The target was a YCII-related domain-containing protein from the Bacteroidota/Chlorobiota group.

Target sequence: MKHFVVEIIYKASIEKISELRPVHREFLKKGYEKGLLLVSGPQTPQIGGIVIARAESMEEIAEYFSGDPYSTANAAHYQFIEFTPVSRQEFMNGWINDK

Starting antibody Fv, numbered sequentially along each chain: VH: QVQLQETGGGLVQPGGSMKISCVTSGFTNNNFVTSWVRQSPGKGLEWVAEIQYIGKVSTTYYAPSVKGRFTVSRDDSQNMVYLQMNNLRAEDTGIYYCAQLEMRAFYFAYWGQGTTVTVSS VL: DIVLTQTPLTLPVSPGQRATISCRASQSLSSYNGRSLNWYQQKPGQPPKLLVHAISNLASGVPARFSGSGSGTDFTLTIHPVEPEDFATYYCQQDGDDPLTFGGGTKLEIK

Predicted structure:
């Protein structure tokens, strides 16, 4: 199991992003239900969003996000940053050590 | 060192097809966007299409003026990006550049030398 | 699509003078922390070269005599003092909304 920061960078205007946000949030709910996503939210300043995720490969998490309404509407680009969680709060051990 | 080079341009009749290529080098290819930008005499610069490639997954986007006629693709084994152009029109004439789009700020950081496509009877 | 209108189309200047090039957007450009407008230089037979990104940030290796400014719909590129190597065509490009669009260009010419 590998761990990622997924950075969503808005390409479209804030008006277009706001129109798509409800369906984007429904898309993320499916990722949470599958156990791929830990936490997500808008960046500060609001140039995009951040998602903390896990998957067996970068290809798996990229494939998941290729179905994001922001992606299919050409409203955002994605950066996937793999990292190794070596320091954590103990309550995170289930997320980090889960198969 | 990032380098891009286009090949494959030439003369084609209206309604015809042409495929042009971009060789990319000097990239560590995790999160990279290659774009096609064209320049016509008297009309200036126009973004045409782009491809983001992450592993084996690719996502493509097109300008409205070419959507449905042009297809951008990539060959993993050769660091090649292609632009397949179908149903060409006189207004598609120009110099076609491949360029690297900066992911966080959407400017074109590196450009190839360009290849000329001429659509004429 | 956002239309960018550059003025003047041709700008004759002498070396040592100040050149000011304007770019006007058909809609106010949204800025996501310094994104909205970029500038490129193009010399004959060459591809465009990035000069300024995020309105005012100089690209690597660009001399300090270049500067960008503006907000909303109105943006400028200033060259002071103009040097002989600066005679070229300059393009603005917006990244405030999809699709990305370019201005029509301003040719800086020797007076």
């Amino acid at each position: 199991m590998k761990h990622f920061v997924v950075e969503i960078i808005y390409k479209a205007s804030i008006e277009k992003i706001s129109e798509l946000r409800p369906v984007h949030r429904e898309f993320l709910k499916k990722g949470y239900e599958k156990g791929l996503l830990l936490v997500s939210g808008p960046q500060t300043p609001q140039i995009g969003g951040i998602v903390i995720a896990r998957a067996e490969s970068m290809e798996e998490i990229a494939e998941y996000f290729s179905g994001d309404p922001y992606s299919t509407a050409n409203a955002a680009h994605y950066q996937f940053i793999e990292f190794t969680p070596v320091s954590r709060q103990e309550f995170m051990n289930g997320w980090i050590n889960d198969k | 060192q990032v380098q891009l080079q286009e090949t494959g341009g030439g003369l084609v009749q209206p309604g015809g097809s042409m495929k042009i290529s971009c060789v990319t080098s000097g990239f560590t290819n995790n999160n990279f966007v290659t774009s096609w930008v064209r320049q016509s005499p008297g009309k200036g610069l126009e973004w045409v299409a782009e491809i983001q490639y992450i592993g084996k997954v690719s996502t493509t986007y097109y300008a409205p003026s070419v959507k449905g006629r042009f297809t951008v693709s990539r060959d993993d084994s050769q660091n090649m990006v292609y632009l397949q152009m179908n149903n060409l029109r006189a207004e598609d004439t120009g110099i076609y550049y491949c360029a690297q789009l900066e992911m966080r700020a959407f400017y074109f950081a590196y450009w190839g030398q360009g290849t000329t496509v001429t659509v004429s009877s | 699509d956002i239309v960018l209108t550059q003025t003047p189309l041709t700008l004759p200047v002498s070396p040592g003078q100040r050149a000011t090039i304007s770019c006007r957007a058909s809609q106010s450009l949204s800025s996501y922390n310094g994104r909205s407008l970029n500038w490129y230089q193009q010399k004959p037979g060459q591809p465009p070269k990035l000069l300024v990104h995020a309105i005012s940030n100089l690209a690597s290796g660009v001399p300090a005599r270049f500067s960008g400014s503006g907000s909303g719909t109105d943006f400028t590129l200033t060259i002071h003092p103009v040097e002989p190597e600066d005679f070229a065509t300059y393009y603005c490009q917006q990244d405030g909304d999809d699709p990305l669009t370019f201005g029509g260009g301003t040719k800086l010419e020797i007076k």

All structures were computed rather than measured, and every statement about binding is a prediction drawn from a modeled interface.

The first candidate, heavy-chain Leu101Ser with light-chain Asn33Ile, was expected to leave affinity about the same as in the starting baseline. Leu101 in CDR-H3 had only grazed target His77, while Asn33 in CDR-L1 had rested against target Ile47. Neither replacement held a steady contact, which suggested that the original contacts contributed little. Neither was kept.

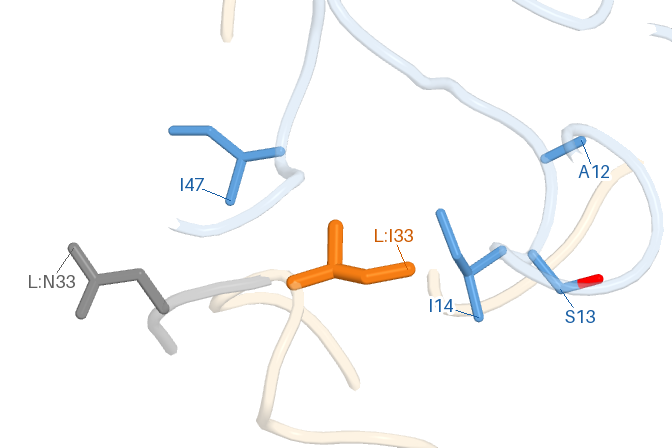
Light-chain Asn33Ile near target Ala12, Ser13, Ile14 and Ile47, with the old side chain overlaid in gray, the new one in orange and target residues in blue. Dashes in these pictures mark polar contacts in a single prediction; the text goes by what most predictions agree on, which may be fewer bonds.

Heavy-chain Met103Ile with light-chain Ser30Lys had little expected effect on affinity. Like the methionine, Ile103 merely brushed the target strand around His77. Lys30 replaced a glancing contact with target Ile14 by a salt bridge to target Glu15, but exposed ion pairs often barely repay the cost of displacing water. The baseline stood.

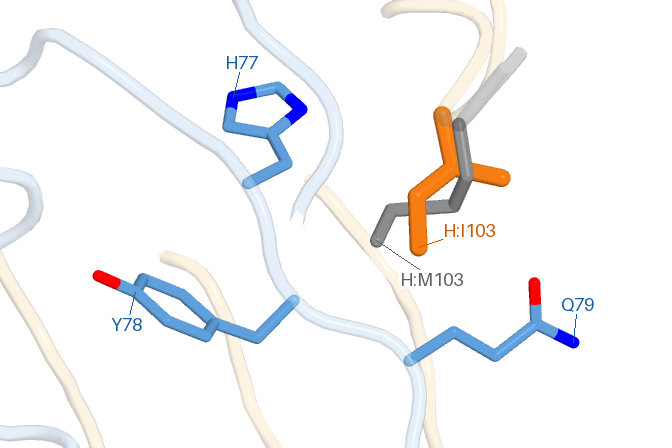
Heavy-chain Met103Ile beside target His77, Tyr78 and Gln79.

Light-chain Arg35Phe/Asp98Lys was expected to reduce affinity and was discarded. Arg35 in CDR-L1 had hydrogen-bonded to the backbone of target Tyr10, which a phenyl ring cannot do. Asp98 in CDR-L3 had formed a salt bridge with target Lys11 and hydrogen bonds with Lys16 and Asn74; lysine gave these up and placed a like charge beside Lys11. New contacts from light-chain Tyr32 and Asn33 apparently did not compensate.

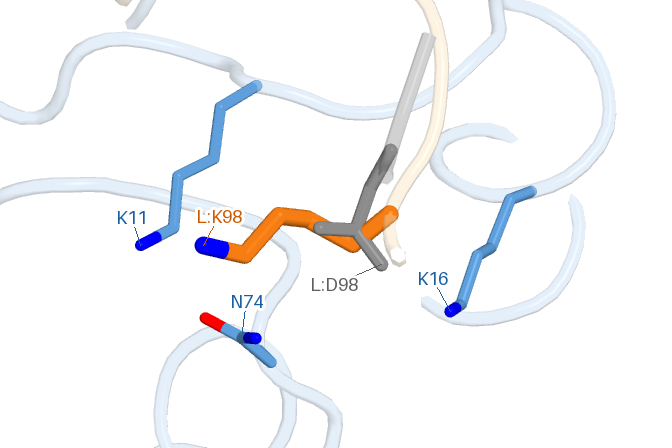
Light-chain Asp98Lys among target Lys11, Lys16 and Asn74.

No appreciable shift in affinity was expected from heavy-chain Gly55Lys with light-chain Asn33Met. Glycine in CDR-H2 had scarcely reached target Glu59, whereas lysine lay against Met58 on the same helix. Met33 spanned target Pro45 as well as Ile47. The added packing brought no evident benefit, and the baseline was retained.

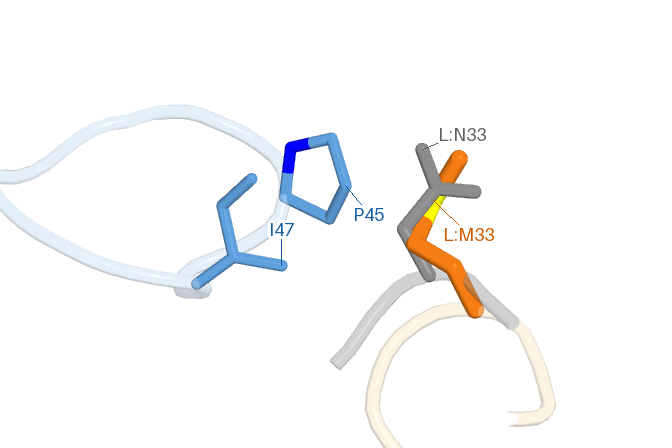
Light-chain Asn33Met beside target Pro45 and Ile47.

With light-chain Asn33Leu/Gly96Ala, expected affinity again stayed level. Leucine covered target Pro45 and Ile47 as methionine had. In CDR-L3, Ala96 turned a faint approach to the target's Lys11–Ser13 loop into a backbone-to-backbone hydrogen bond with Ser13. The pair was set aside; greater hydrophobicity at position 33 seemed to offer little.

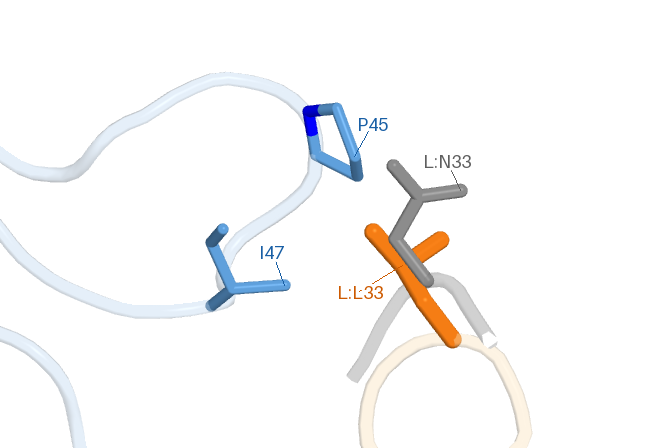
Light-chain Asn33Leu beside target Pro45 and Ile47.

Heavy-chain Gly55Ala with light-chain Gly96Tyr was expected to enhance affinity and became the baseline. Both glycines had made only marginal contact. Ala55 now met target Met58, which heavy-chain Ile54 released, and Tyr96 lay against target Ser13. Heavy-chain Gln52 also settled against target His77. Replacing glycine can fill space and restrain a loop, but Lys55 and Ala96 had brought no gain in their pairings, so these particular side chains probably mattered. Their separate shares remained unknown.

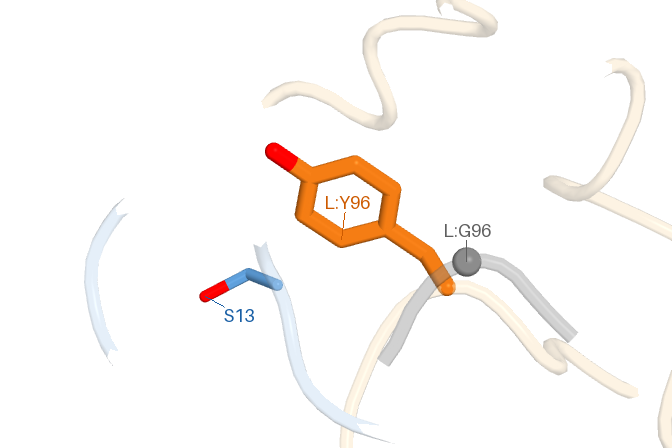
Light-chain Gly96Tyr next to target Ser13.

Heavy-chain Thr59Val/Phe106Met was expected to bind about as well as this baseline and was not adopted. Valine firmed up the threonine's slight contact with target Ser66. Phe106 in CDR-H3 had covered target Ile9, Tyr10, Lys11 and His77, while methionine held only the latter two. A large, flexible hydrophobe appeared to be an adequate substitute, although added CDR-H2 packing may have masked a loss.

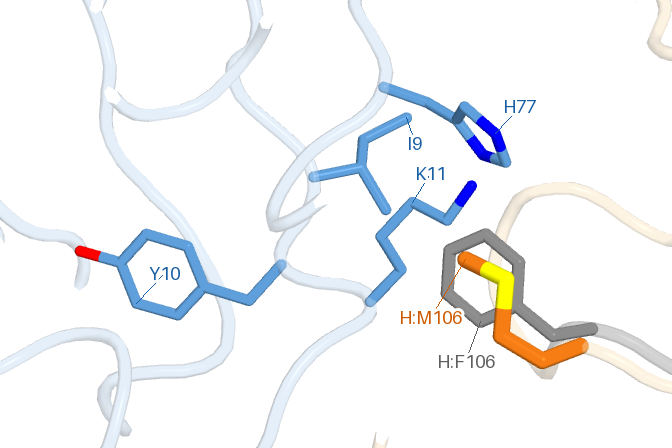
Heavy-chain Phe106Met facing target Ile9, Tyr10, Lys11 and His77.

Reduced affinity was expected for heavy-chain Phe106Asp with light-chain Arg35Gly, and the baseline remained. Aspartate gained a salt bridge to target Lys11 but surrendered the ring's broad packing, and glycine removed the hydrogen bond to the target Tyr10 backbone. Target His77 also lost contacts with heavy-chain Val33, Glu50 and Gln52. The new ion pair seemed a poor exchange for these interactions.

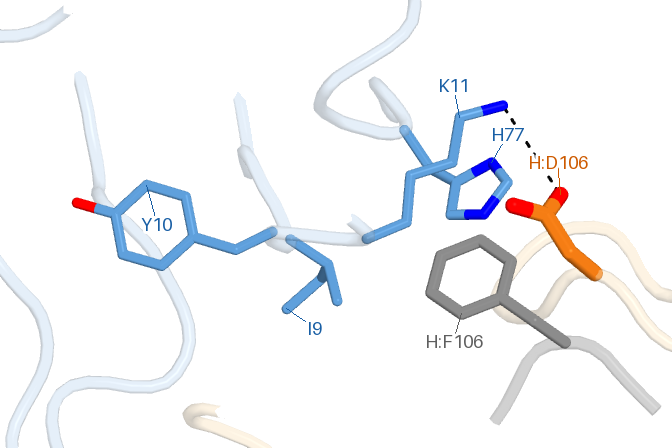
Heavy-chain Phe106Asp facing target Ile9, Tyr10, Lys11 and His77.

Heavy-chain Arg104Gly with light-chain Asp97Ser was expected to reduce affinity sharply and was dropped. Arg104 in CDR-H3 had formed a salt bridge with target Glu7. Asp97 in CDR-L3 had hydrogen-bonded to the backbone of target Ser13 and paired with Lys16. Both charges were removed, and the complex could not be modeled reliably enough to assign new contacts.

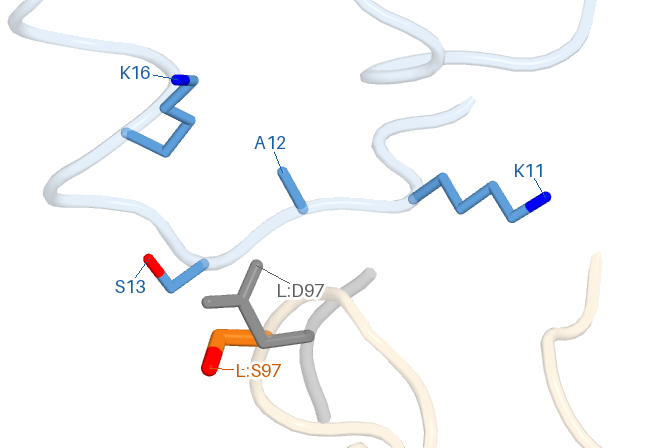
Light-chain Asp97Ser with target Lys11, Ala12, Ser13 and Lys16.

For heavy-chain Arg104Leu with light-chain Arg35Ser, the expected loss of affinity was also large. Leucine had no charge to offer target Glu7, and serine was probably too short to reach the target Tyr10 backbone. The binding mode was again uncertain, and neither change was carried forward.

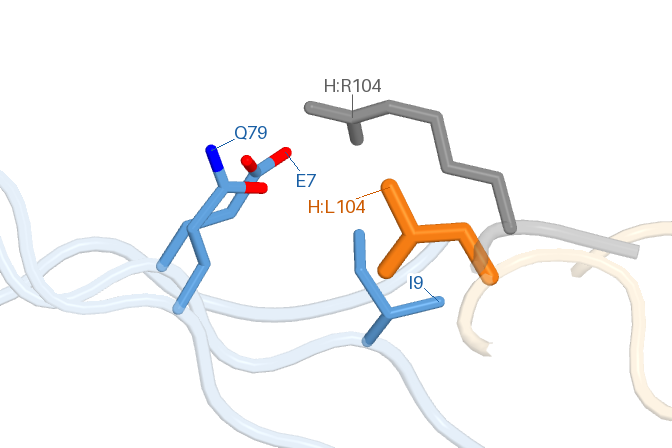
Heavy-chain Arg104Leu with target Glu7, Ile9 and Gln79.

Heavy-chain Arg104Gln with light-chain Asp97Glu was likewise expected to reduce affinity greatly and was rejected. Glutamine was polar but neutral, while glutamate preserved the charge at position 97 on a longer arm. No dependable arrangement emerged. Loss of the bridge to target Glu7 was the common thread among the Arg104 replacements, although each had a companion change that could have contributed.

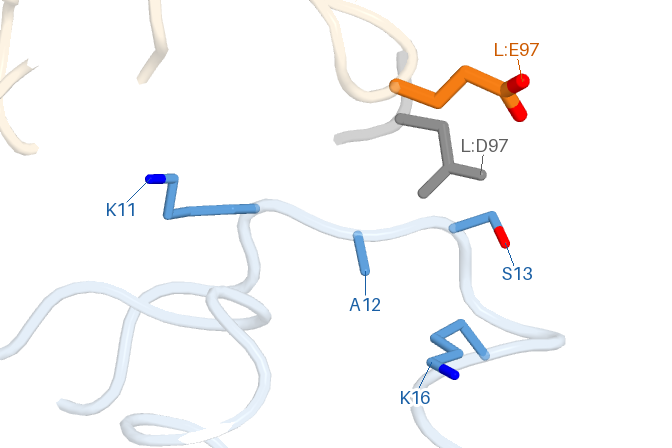
Light-chain Asp97Glu with target Lys11, Ala12, Ser13 and Lys16.

Light-chain Tyr32Pro/Asp98Val was expected to enhance affinity and took over as the baseline. Tyr32 had leaned on target Gln46; proline met the neighboring Pro45 and may have stiffened CDR-L1. Valine gave up the salt bridge to target Lys11 and the hydrogen bond to Asn74, but packed against Lys11 and Ala12 and kept the backbone hydrogen bond to Lys16. Light-chain Asp97 added a hydrogen bond to target Ser13, while several CDR-H2 contacts lapsed. The acid at position 98 was thus dispensable here, perhaps because heavy-chain Glu50 already paired with Lys11.

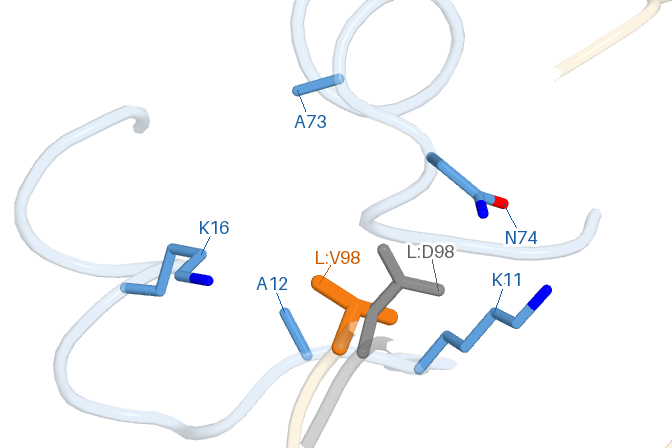
Light-chain Asp98Val among target Lys11, Ala12, Lys16, Ala73 and Asn74.

Expected affinity hardly moved with heavy-chain Ile54Leu and light-chain Tyr96Trp. Leucine kept the contact with target Phe80 and added Ala62. Tryptophan still lay on target Ser13, but lacked the hydrogen bonds that Tyr96 by then made to the Ser13 backbone and Glu15. Heavy-chain Glu50 regained its bond to target His77. Gains and losses may have balanced, and the baseline was unchanged.

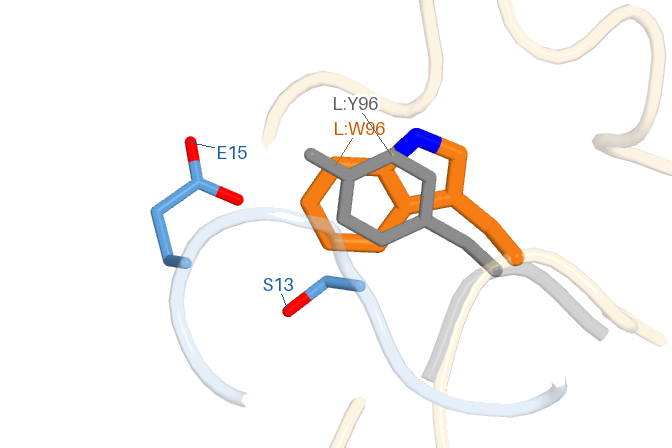
Light-chain Tyr96Trp beside target Ser13 and Glu15.

A steep reduction in affinity was expected from heavy-chain Phe106Thr with light-chain Val98Leu, so both were discarded. Threonine retained only target Lys11 from the patch that phenylalanine had covered. Leucine still packed against target Lys11 and Ala12 and reached Asn74, but lost the backbone hydrogen bond to Lys16. An underfilled site at position 106 would fit the earlier results with methionine and aspartate, though leucine may have shared the blame.

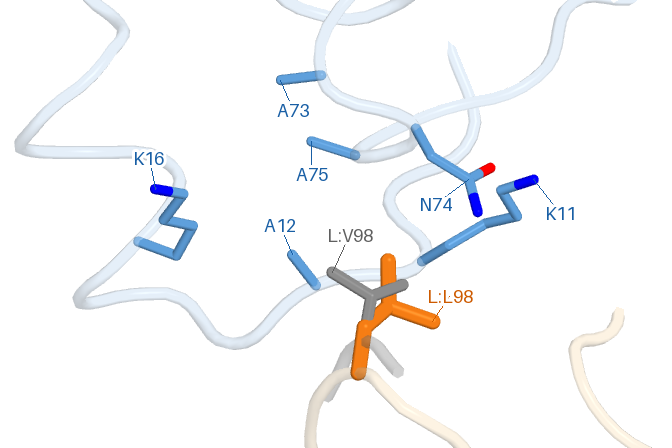
Light-chain Val98Leu among target Lys11, Ala12, Lys16, Ala73, Asn74 and Ala75.

Heavy-chain Met103Ile with light-chain Asn33Arg was expected to enhance affinity, and both changes were adopted. Ile103 preserved the backbone hydrogen bond that Met103 now made to target His77 and added packing against Gln79. Arg33 kept the contact with target Ile47 and hydrogen-bonded to the Ala12 backbone, while light-chain Arg35 released the backbone of target Lys11. Arginine's combination of reach and donor groups, absent from the hydrophobic replacements, was a plausible explanation. Ile103 had shown no benefit earlier, but its partner and background had differed, so the credit could not be assigned.

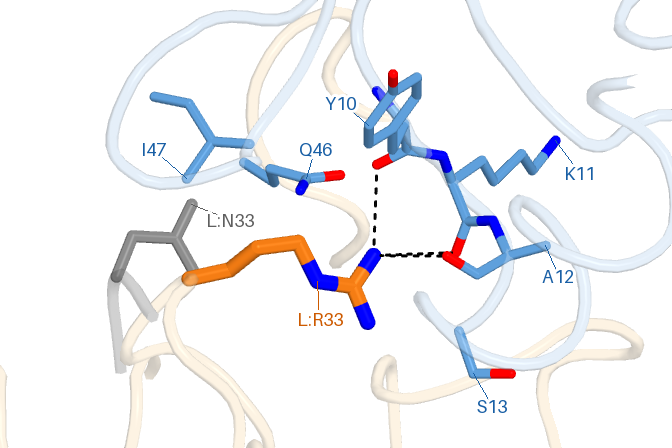
Light-chain Asn33Arg among target Tyr10, Lys11, Ala12, Ser13, Gln46 and Ile47.

This candidate was the best overall, with a confidently modeled interface and much higher expected affinity than the starting antibody. It carried heavy-chain Gly55Ala/Met103Ile and light-chain Tyr32Pro/Asn33Arg/Gly96Tyr/Asp98Val.

Final sequence: VH: QVQLQETGGGLVQPGGSMKISCVTSGFTNNNFVTSWVRQSPGKGLEWVAEIQYIAKVSTTYYAPSVKGRFTVSRDDSQNMVYLQMNNLRAEDTGIYYCAQLEIRAFYFAYWGQGTTVTVSS VL: DIVLTQTPLTLPVSPGQRATISCRASQSLSSPRGRSLNWYQQKPGQPPKLLVHAISNLASGVPARFSGSGSGTDFTLTIHPVEPEDFATYYCQQDYDVPLTFGGGTKLEIK

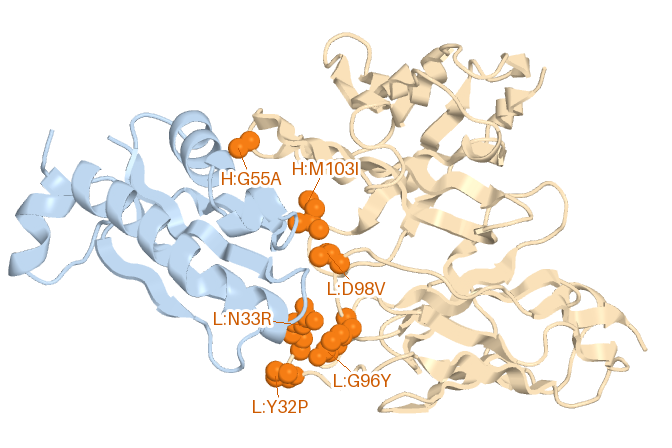
The whole final complex, with the target in pale blue, the antibody in pale orange and side chains that differ from the start as orange spheres.

Against this target, the predictions favored a heavy chain with arginine at 104 opposite target Glu7, and a large hydrophobe at 106 against target Lys11 and His77, with phenylalanine also covering Ile9 and Tyr10. Heavy-chain Glu50 supplied the countercharge for Lys11, while compact nonpolar residues at 54, 55 and 103 met target Phe80, Met58 and Gln79, respectively.

In the light chain, they favored polar contacts with the target backbone from Tyr10 to Ser13, supplied by arginines at 33 and 35 and aspartate at 97. These were accompanied by proline at 32, an aromatic ring at 96 against target Ser13, and valine at 98 against Lys11 and Ala12. Although every change was assessed in a pair, the predictions argued against replacing heavy-chain Arg104 or light-chain Arg35 and Asp97, putting a small polar residue at heavy-chain 106, or placing a positive charge at light-chain 98 beside target Lys11.